The starting design is an antibody Fv set against a DUF5710 domain-containing protein from unclassified Gammaproteobacteria.

Target sequence: MEVTKTLLAGKSGTKRYLREYGDNLYCVRYRQDKEKGKRYTTVELIVDEGQLFKGYYQEVHGPHPTQNVNLQIEFSEFELRDRVKAAGARWDKAKKLWELPFYKVKKLGLESRMVNNNPKIHG

Starting design: VH: QVQLKESGPGLVAPSQSLSITCTVSGFSRTRPTRNWVRQPPEKGLEWLGMIYSNGVEFYNSALKSRLSITKDNSKSQVFLKMNSLQTDDTARYYCAMSVFFNIIEYWGQGTLVTVSA VL: NIMMTQSPSSLAVSAGEKVTMSCKSSQSVLGDFLRKQRLAWYQQKPGQSPKLLIYWASTRASGVPDRFTGSGSGTDFTLTINSVQTEDLAVYYCHQYLEDHTFGGGTKLEIK

In silico complex, binder last:
Amino acid sequence: MEVTKTLLAGKSGTKRYLREYGDNLYCVRYRQDKEKGKRYTTVELIVDEGQLFKGYYQEVHGPHPTQNVNLQIEFSEFELRDRVKAAGARWDKAKKLWELPFYKVKKLGLESRMVNNNPKIHG
Amino acid sequence: QVQLKESGPGLVAPSQSLSITCTVSGFSRTRPTRNWVRQPPEKGLEWLGMIYSNGVEFYNSALKSRLSITKDNSKSQVFLKMNSLQTDDTARYYCAMSVFFNIIEYWGQGTLVTVSA
Amino acid sequence: NIMMTQSPSSLAVSAGEKVTMSCKSSQSVLGDFLRKQRLAWYQQKPGQSPKLLIYWASTRASGVPDRFTGSGSGTDFTLTINSVQTEDLAVYYCHQYLEDHTFGGGTKLEIK
Repeated sequence: MEVTKTLLAGKSGTKRYLREYGDNLYCVRYRQDKEKGKRYTTVELIVDEGQLFKGYYQEVHGPHPTQNVNLQIEFSEFELRDRVKAAGARWDKAKKLWELPFYKVKKLGLESRMVNNNPKIHG
Repeated sequence: QVQLKESGPGLVAPSQSLSITCTVSGFSRTRPTRNWVRQPPEKGLEWLGMIYSNGVEFYNSALKSRLSITKDNSKSQVFLKMNSLQTDDTARYYCAMSVFFNIIEYWGQGTLVTVSA
Repeated sequence: NIMMTQSPSSLAVSAGEKVTMSCKSSQSVLGDFLRKQRLAWYQQKPGQSPKLLIYWASTRASGVPDRFTGSGSGTDFTLTINSVQTEDLAVYYCHQYLEDHTFGGGTKLEIK
């Protein structure tokens, strides 16, 4: 069957397929078989996806933006402590460290305060 | 485990706009679609809309003129904006995730938004 | 827009009894391409978020007990709980996900 047109999901004409197949829709293909005199519409779905290798995201991009990371803030640094608390940081009594999502740590410019991080291979 | 957390304003005055953030964590192996659903106190569920990973949006046609759904994939966040709030927009607002075939599978705890003068 | 109507609005039964509740749609919820009934059932316990029970009208979601059974086609659908447990106290919602996602008004289940 010869492919005559391919529409990637999100292109004009794909919304009705997205409504039924969902976000795993990769493309819609139009096909023909001139010997049989027939036309076909086929869809391709992503059925599985993953990192190219374990830890790929962390290796290439660092912590995921929503990943909680640990910050070291000295006991005497009241102003900094109040800033991270206002951003939603949680005190971890066992570790004696503040937990905050990475995107907020980056927004506050506190990457240098990150400690006890997992290796880049493990998120 | 996939987790969804909504963050919103709590109290909003009538005629103002609502903005709610949904943050997803726990990494999915699929392309999850984020949905917004609300529930007024002691009432049923109302779907508001959804956004796909590719940016395609669908809205509840009755509310479409007041709604905007956007995303920031780099922060794993989806945003709901709703304009011209009235007291009957008081509800718990849920972020919910579809994994396959638009089946809504995972729900956040929701955030209560009260619209009061 | 597809309207979803649930009945009864509430019921009370003793533990161990069989419960049946109805969901009717204003039009077919059969998919155009997949030919699946795009109907789901949700359980919402007091103070909790909804939990998916059934999708495609009759397929149980992972971890849902066998006592929950979905059936029906076209515009008429049924959720059955064959032997109600005390932990089944909840409001049950049907949901169509063919177009504009609509929920039914809910059926409140109470345990005597």

Heavy-chain residues carry the prefix H:, light-chain residues L:, and target residues none, with numbering sequential along each chain. All structures and binding outcomes here are computed, not measured.

The Fv sits over a short target helix, Lys15 to Tyr21, and the loop that follows it. In CDR-H2, H:Tyr52, H:Val56 and H:Phe58 cover Lys15, Leu18 and Arg19 between them, while H:Ser53 hydrogen-bonds to Asp23. CDR-H3 reaches the end of the helix through H:Phe101 and H:Asn102. CDR-L1 surrounds Glu20, and two salt bridges join L:Asp100 to Arg19 and H:Arg31 to Glu49.

Q: What happens in the first trial, with H:Arg29Leu and L:Leu34Tyr?

A: The pair is predicted to bind about as well as the start, so neither swap is kept. H:29 only grazes Glu49 with either side chain. In CDR-L1, the tyrosine keeps the backbone hydrogen bond to Glu20 and the contact with Tyr21, but no longer rests against Glu20. Elsewhere L:Arg38 gains a salt bridge to Glu20 while hydrogen bonds to Ala9 and Leu18 disappear, so gains and losses may cancel.

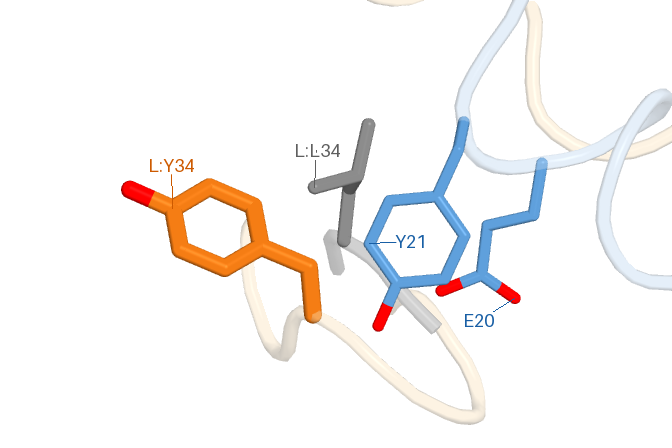
L:Leu34Tyr beside Glu20 and Tyr21, with the old side chain gray, the new one orange and target residues blue. Here and below, any dashes link polar atoms that lie close in one sampled model; a bond that most other predictions lack is treated as absent in the text.

Q: What does L:Asp32Lys do?

A: It gives a better predicted binder, which becomes the running best. The aspartate held a negative charge close to the equally negative Glu20. Lysine removes that pairing and keeps the backbone hydrogen bond to Glu20. It forms no salt bridge itself, though L:Arg38 now makes one with Glu20. Relief of repulsion is the likely benefit, apparently outweighing the loss of the H:Arg31 bridge to Glu49.

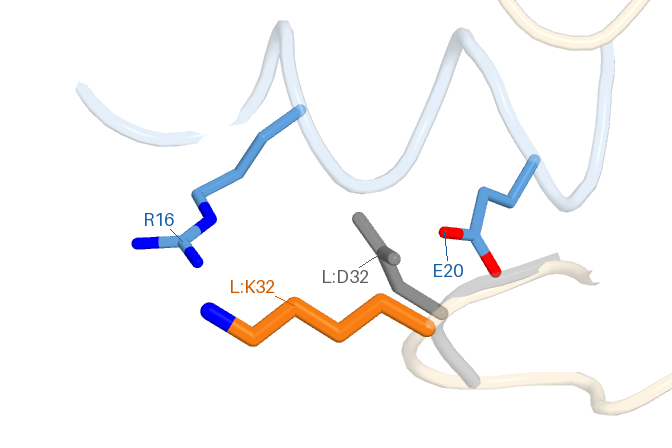
L:Asp32Lys, shown with Arg16 and Glu20.

Q: How do H:Phe27Tyr and H:Phe58Leu fare together?

A: Predicted binding is essentially unchanged, and both are set aside. H:27, in CDR-H1, has no lasting contact with the target in either form. At H:58, leucine lies against Lys15 and Arg19 just as phenylalanine did. The long carbon stems of those two residues seem to accept a nonpolar partner with or without a ring.

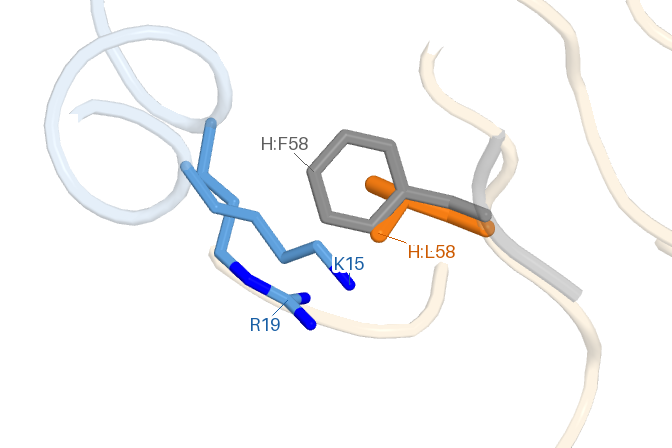
H:Phe58Leu next to Lys15 and Arg19.

Q: What comes of combining H:Tyr52Leu with L:Gly31Arg?

A: This design is predicted to bind worse than the running best. Leucine still meets Leu18 and Gly22, but loses the tyrosine's contact with Asp23 and its hydrogen bond to the Leu18 backbone. The arginine adds a salt bridge to Glu20, which glycine hardly reached. Meanwhile H:Phe101 loses its backbone hydrogen bond with Tyr21. Either swap could be responsible, and the new salt bridge does not rescue the pair.

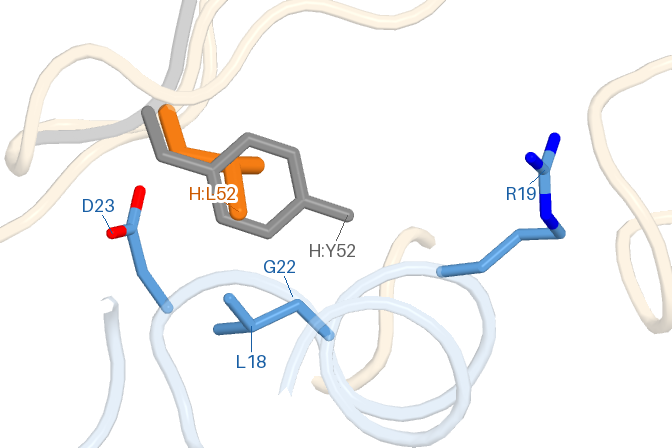
H:Tyr52Leu among Leu18, Arg19, Gly22 and Asp23.

Q: What is the effect of H:Arg31Tyr?

A: The variant is a comparable predicted binder and is not carried forward. The arginine in CDR-H1 leans on Asp23 and Ile46, whereas tyrosine merely brushes Asp23. Giving up those contacts costs nothing evident, which suggests that this side chain bears little of the load.

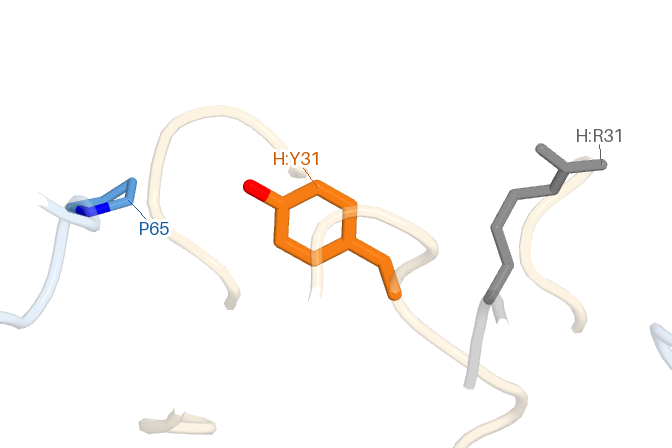
H:Arg31Tyr with Pro65 drawn, the old binder overlaid on the new pose.

Q: And H:Ser28Asn?

A: Predicted binding stays level, so serine remains. Both small polar residues sit at the fringe of the interface, just within reach of Glu49. Nearby, H:Arg31 picks up a hydrogen bond to the Asp23 backbone, without any apparent benefit.

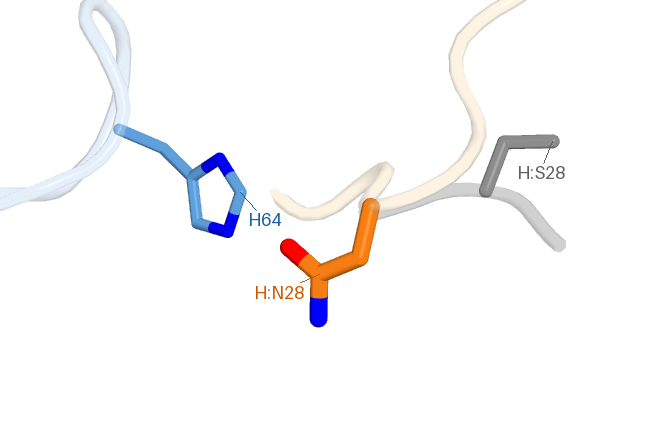
H:Ser28Asn with His64 drawn, the old binder overlaid on the new pose.

Q: Where does L:Gly31Tyr lead?

A: To a far poorer predicted binder, and the glycine stays. Tyrosine makes more contacts than glycine did, lying against Glu20 and Tyr21 and hydrogen-bonding to the latter. However, its neighbor L:Lys32 loses the backbone hydrogen bond to Glu20, and H:Asn54 and H:Asn102 lose theirs to Ala9 and Leu18. A large side chain here may displace the loop and shift the whole Fv. That would also fit the earlier arginine result, although a second swap clouds that case.

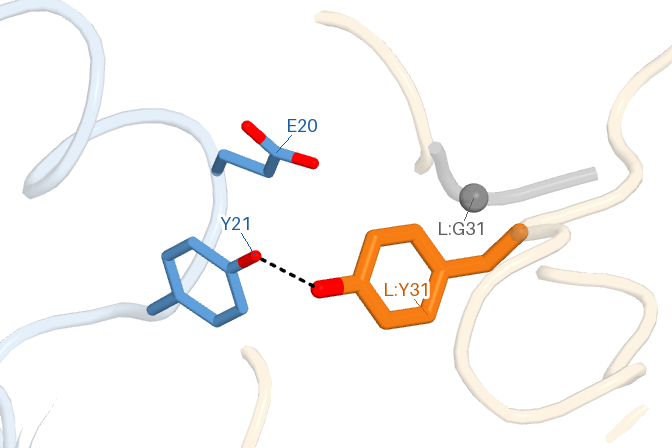
L:Gly31Tyr near Glu20 and Tyr21, the old binder overlaid on the new pose.

Q: What does L:Leu98Ile change?

A: The design is predicted to bind much as before, and the swap is dropped. In CDR-L3, leucine skims Arg19 and Glu20, while isoleucine settles more closely against Glu20. The backbone hydrogen bond between H:Phe101 and Tyr21 is lost, possibly offsetting the closer fit.

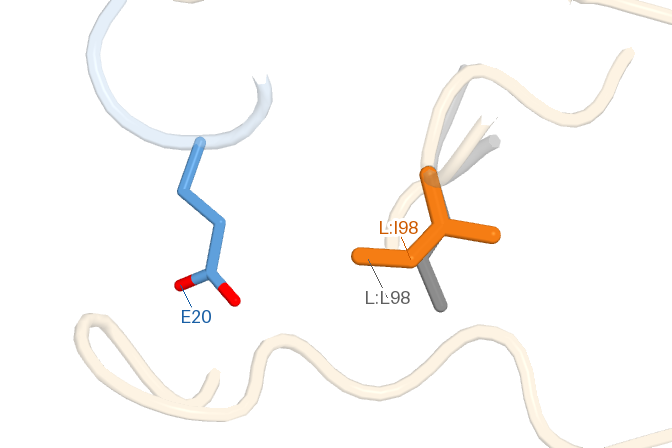
L:Leu98Ile beside Glu20.

Q: How does the design respond to H:Tyr52Arg?

A: It is predicted to bind far worse, so the running best stands. Tyrosine spreads its ring over Leu18, Gly22 and Asp23. With arginine, the complex cannot be placed reliably, leaving no new contacts to interpret. A positive charge might look suited to Asp23, but a flexible, charged chain is probably a poor substitute for a flat ring against leucine and glycine.

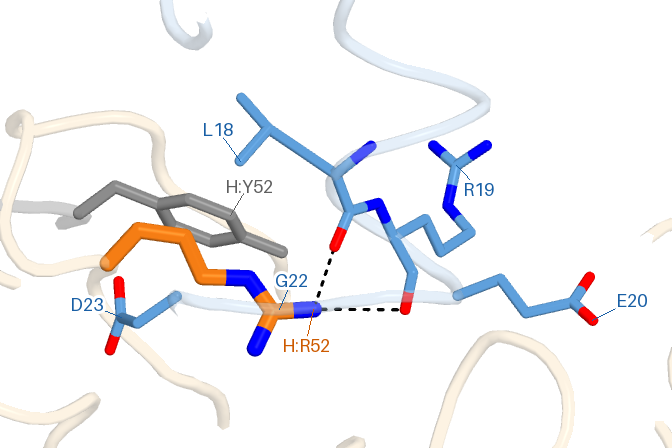
H:Tyr52Arg, shown with Leu18, Arg19, Glu20, Gly22 and Asp23.

Q: What follows from H:Val56Ile?

A: The result is a poorer predicted binder, and valine is retained. In the running best, valine nestles among Gly10, Lys15 and Leu18. Isoleucine, only one carbon larger, touches Gly10 alone, and hydrogen bonds from H:Asn54, H:Phe101 and H:Asn102 to the target backbone are lost. The space appears tight enough that extra bulk pushes CDR-H2 off the helix.

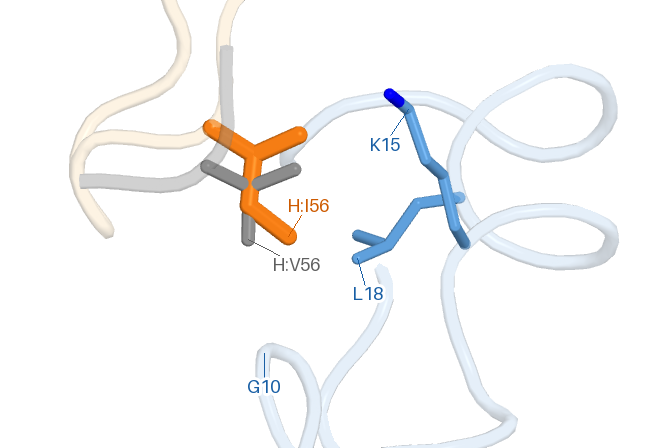
H:Val56Ile among Gly10, Lys15 and Leu18.

Q: How does H:Thr30Ala turn out?

A: It is predicted to bind worse and is not adopted. Alanine actually sits closer to Glu49 than threonine did, so the local contact does not explain the drop. Further off, the hydrogen bonds from H:Thr33 to Asp23, H:Asn54 to Ala9 and H:Phe101 to Tyr21 disappear. Threonine may help hold CDR-H1 in a shape that seats the other loops.

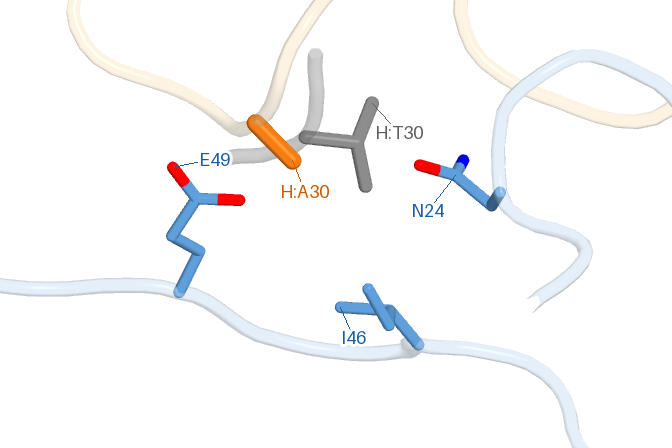
H:Thr30Ala, shown with Asn24, Ile46 and Glu49.

Q: What about H:Phe101Met?

A: Predicted binding is about the same, and phenylalanine stays. Its ring, in CDR-H3, contacts Tyr21 and Leu45. Methionine keeps the Tyr21 contact, gives up Leu45, and makes a backbone hydrogen bond to Asn24 in place of the one to Tyr21. H:Phe100 also comes away from Asn24. A flexible hydrophobic side chain seems an adequate stand-in here.

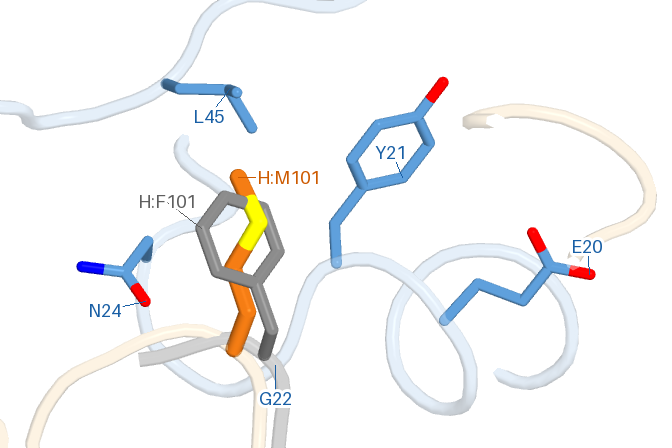
H:Phe101Met with Glu20, Tyr21, Gly22, Asn24 and Leu45.

Q: What happens with H:Val56Glu?

A: This variant is predicted to bind worse than the running best and is discarded. Glutamate forms a salt bridge with Lys15, but abandons valine's snug contacts with Gly10, Lys15 and Leu18. As with isoleucine, losing that close fit looks costly, and an ion pair that competes with water apparently cannot make up for it.

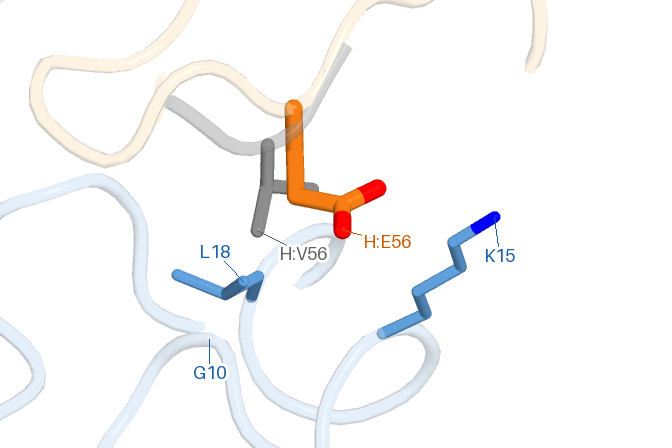
H:Val56Glu beside Gly10, Lys15 and Leu18.

Q: What does H:Tyr52Phe bring?

A: The design is predicted to bind better and takes over as the running best. Phenylalanine keeps the ring against Leu18, Gly22 and Asp23, while giving up the hydrogen bond to the Leu18 backbone. H:Glu57 gains a backbone hydrogen bond to Lys15. Read alongside the leucine and arginine trials, this suggests that the ring is what matters. The hydroxyl may have cost more to strip of water than its bond returned.

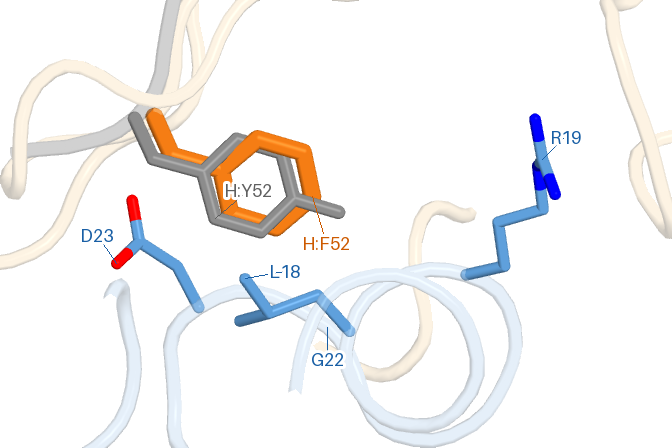
H:Tyr52Phe against Leu18, Arg19, Gly22 and Asp23.

Q: How does H:Phe58Tyr compare?

A: It is a poorer predicted binder than the new running best, so phenylalanine is kept. Tyrosine still lies along Lys15 and Arg19 and adds a hydrogen bond to the Lys15 backbone, but the bond from H:Glu57 to Lys15 goes. Since leucine was tolerated here in a paired swap, the polar hydroxyl or its added length is the likely trouble.

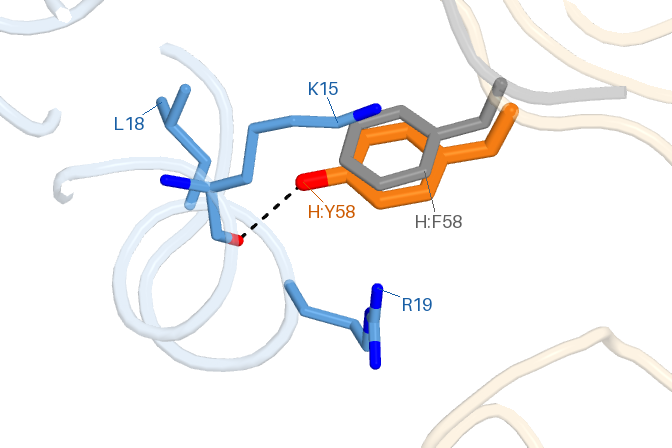
H:Phe58Tyr, shown with Lys15, Leu18 and Arg19.

Q: What do H:Pro32Ser and H:Asn54Met do together?

A: They yield a better predicted binder, and both enter the running best. H:32 stays at the margin of Asp23 as either proline or serine. At H:54, methionine trades the asparagine's hydrogen bond to the Ala9 backbone for nonpolar contact with Ala9, Gly10 and Leu18. The H:Arg29 contact with Glu49 and the H:Glu57 bond to Lys15 are lost. Covering that nonpolar patch is a plausible source of the gain, but serine could also relax CDR-H1, and neither swap is tested alone.

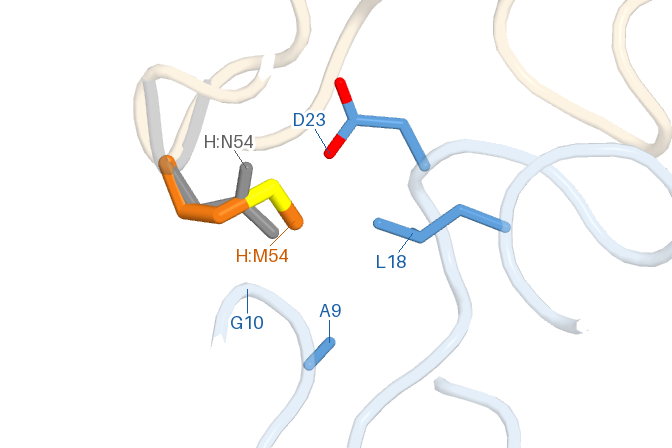
H:Asn54Met near Ala9, Gly10, Leu18 and Asp23.

That design is the best overall, carrying L:Asp32Lys, H:Tyr52Phe, H:Pro32Ser and H:Asn54Met. It is predicted to bind far better than the start, with moderate confidence in the modelled interface.

Final design: VH: QVQLKESGPGLVAPSQSLSITCTVSGFSRTRSTRNWVRQPPEKGLEWLGMIFSMGVEFYNSALKSRLSITKDNSKSQVFLKMNSLQTDDTARYYCAMSVFFNIIEYWGQGTLVTVSA VL: NIMMTQSPSSLAVSAGEKVTMSCKSSQSVLGKFLRKQRLAWYQQKPGQSPKLLIYWASTRASGVPDRFTGSGSGTDFTLTINSVQTEDLAVYYCHQYLEDHTFGGGTKLEIK

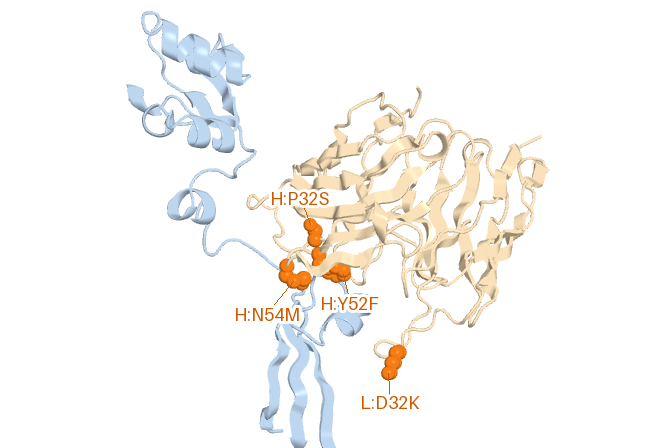
The whole final complex, with the target pale blue, the binder pale orange and side chains that differ from the start as orange spheres.

Q: What does this target want from a binder?

A: The predictions favor a close-fitting, nonpolar CDR-H2 over Leu18 and its neighbors. That means phenylalanine at H:52, compact valine at H:56, and a hydrophobe without a hydroxyl at H:58. Methionine at H:54 fits this pattern, though its support comes from a paired swap. Against Tyr21, H:101 accepts phenylalanine or methionine.

Around that core, the best design hydrogen-bonds to Asp23 through H:Thr33 and H:Ser53, to Glu49 through H:Thr30, and to the helix backbone through H:Phe101 and H:Asn102. The light chain holds Glu20 with CDR-L1 backbone bonds and L:Arg38, and pairs L:Asp100 with Arg19. Most of these positions are never varied, so their importance is inferred from contacts alone.

The predictions favor lysine over aspartate at L:32, near Glu20, along with keeping glycine at L:31 and threonine at H:30. They argue against bulk at L:31 or H:56 and against charge at H:52 or H:56. On this surface, a new salt bridge or hydrogen bond is not expected to help if it disturbs the existing fit along the helix.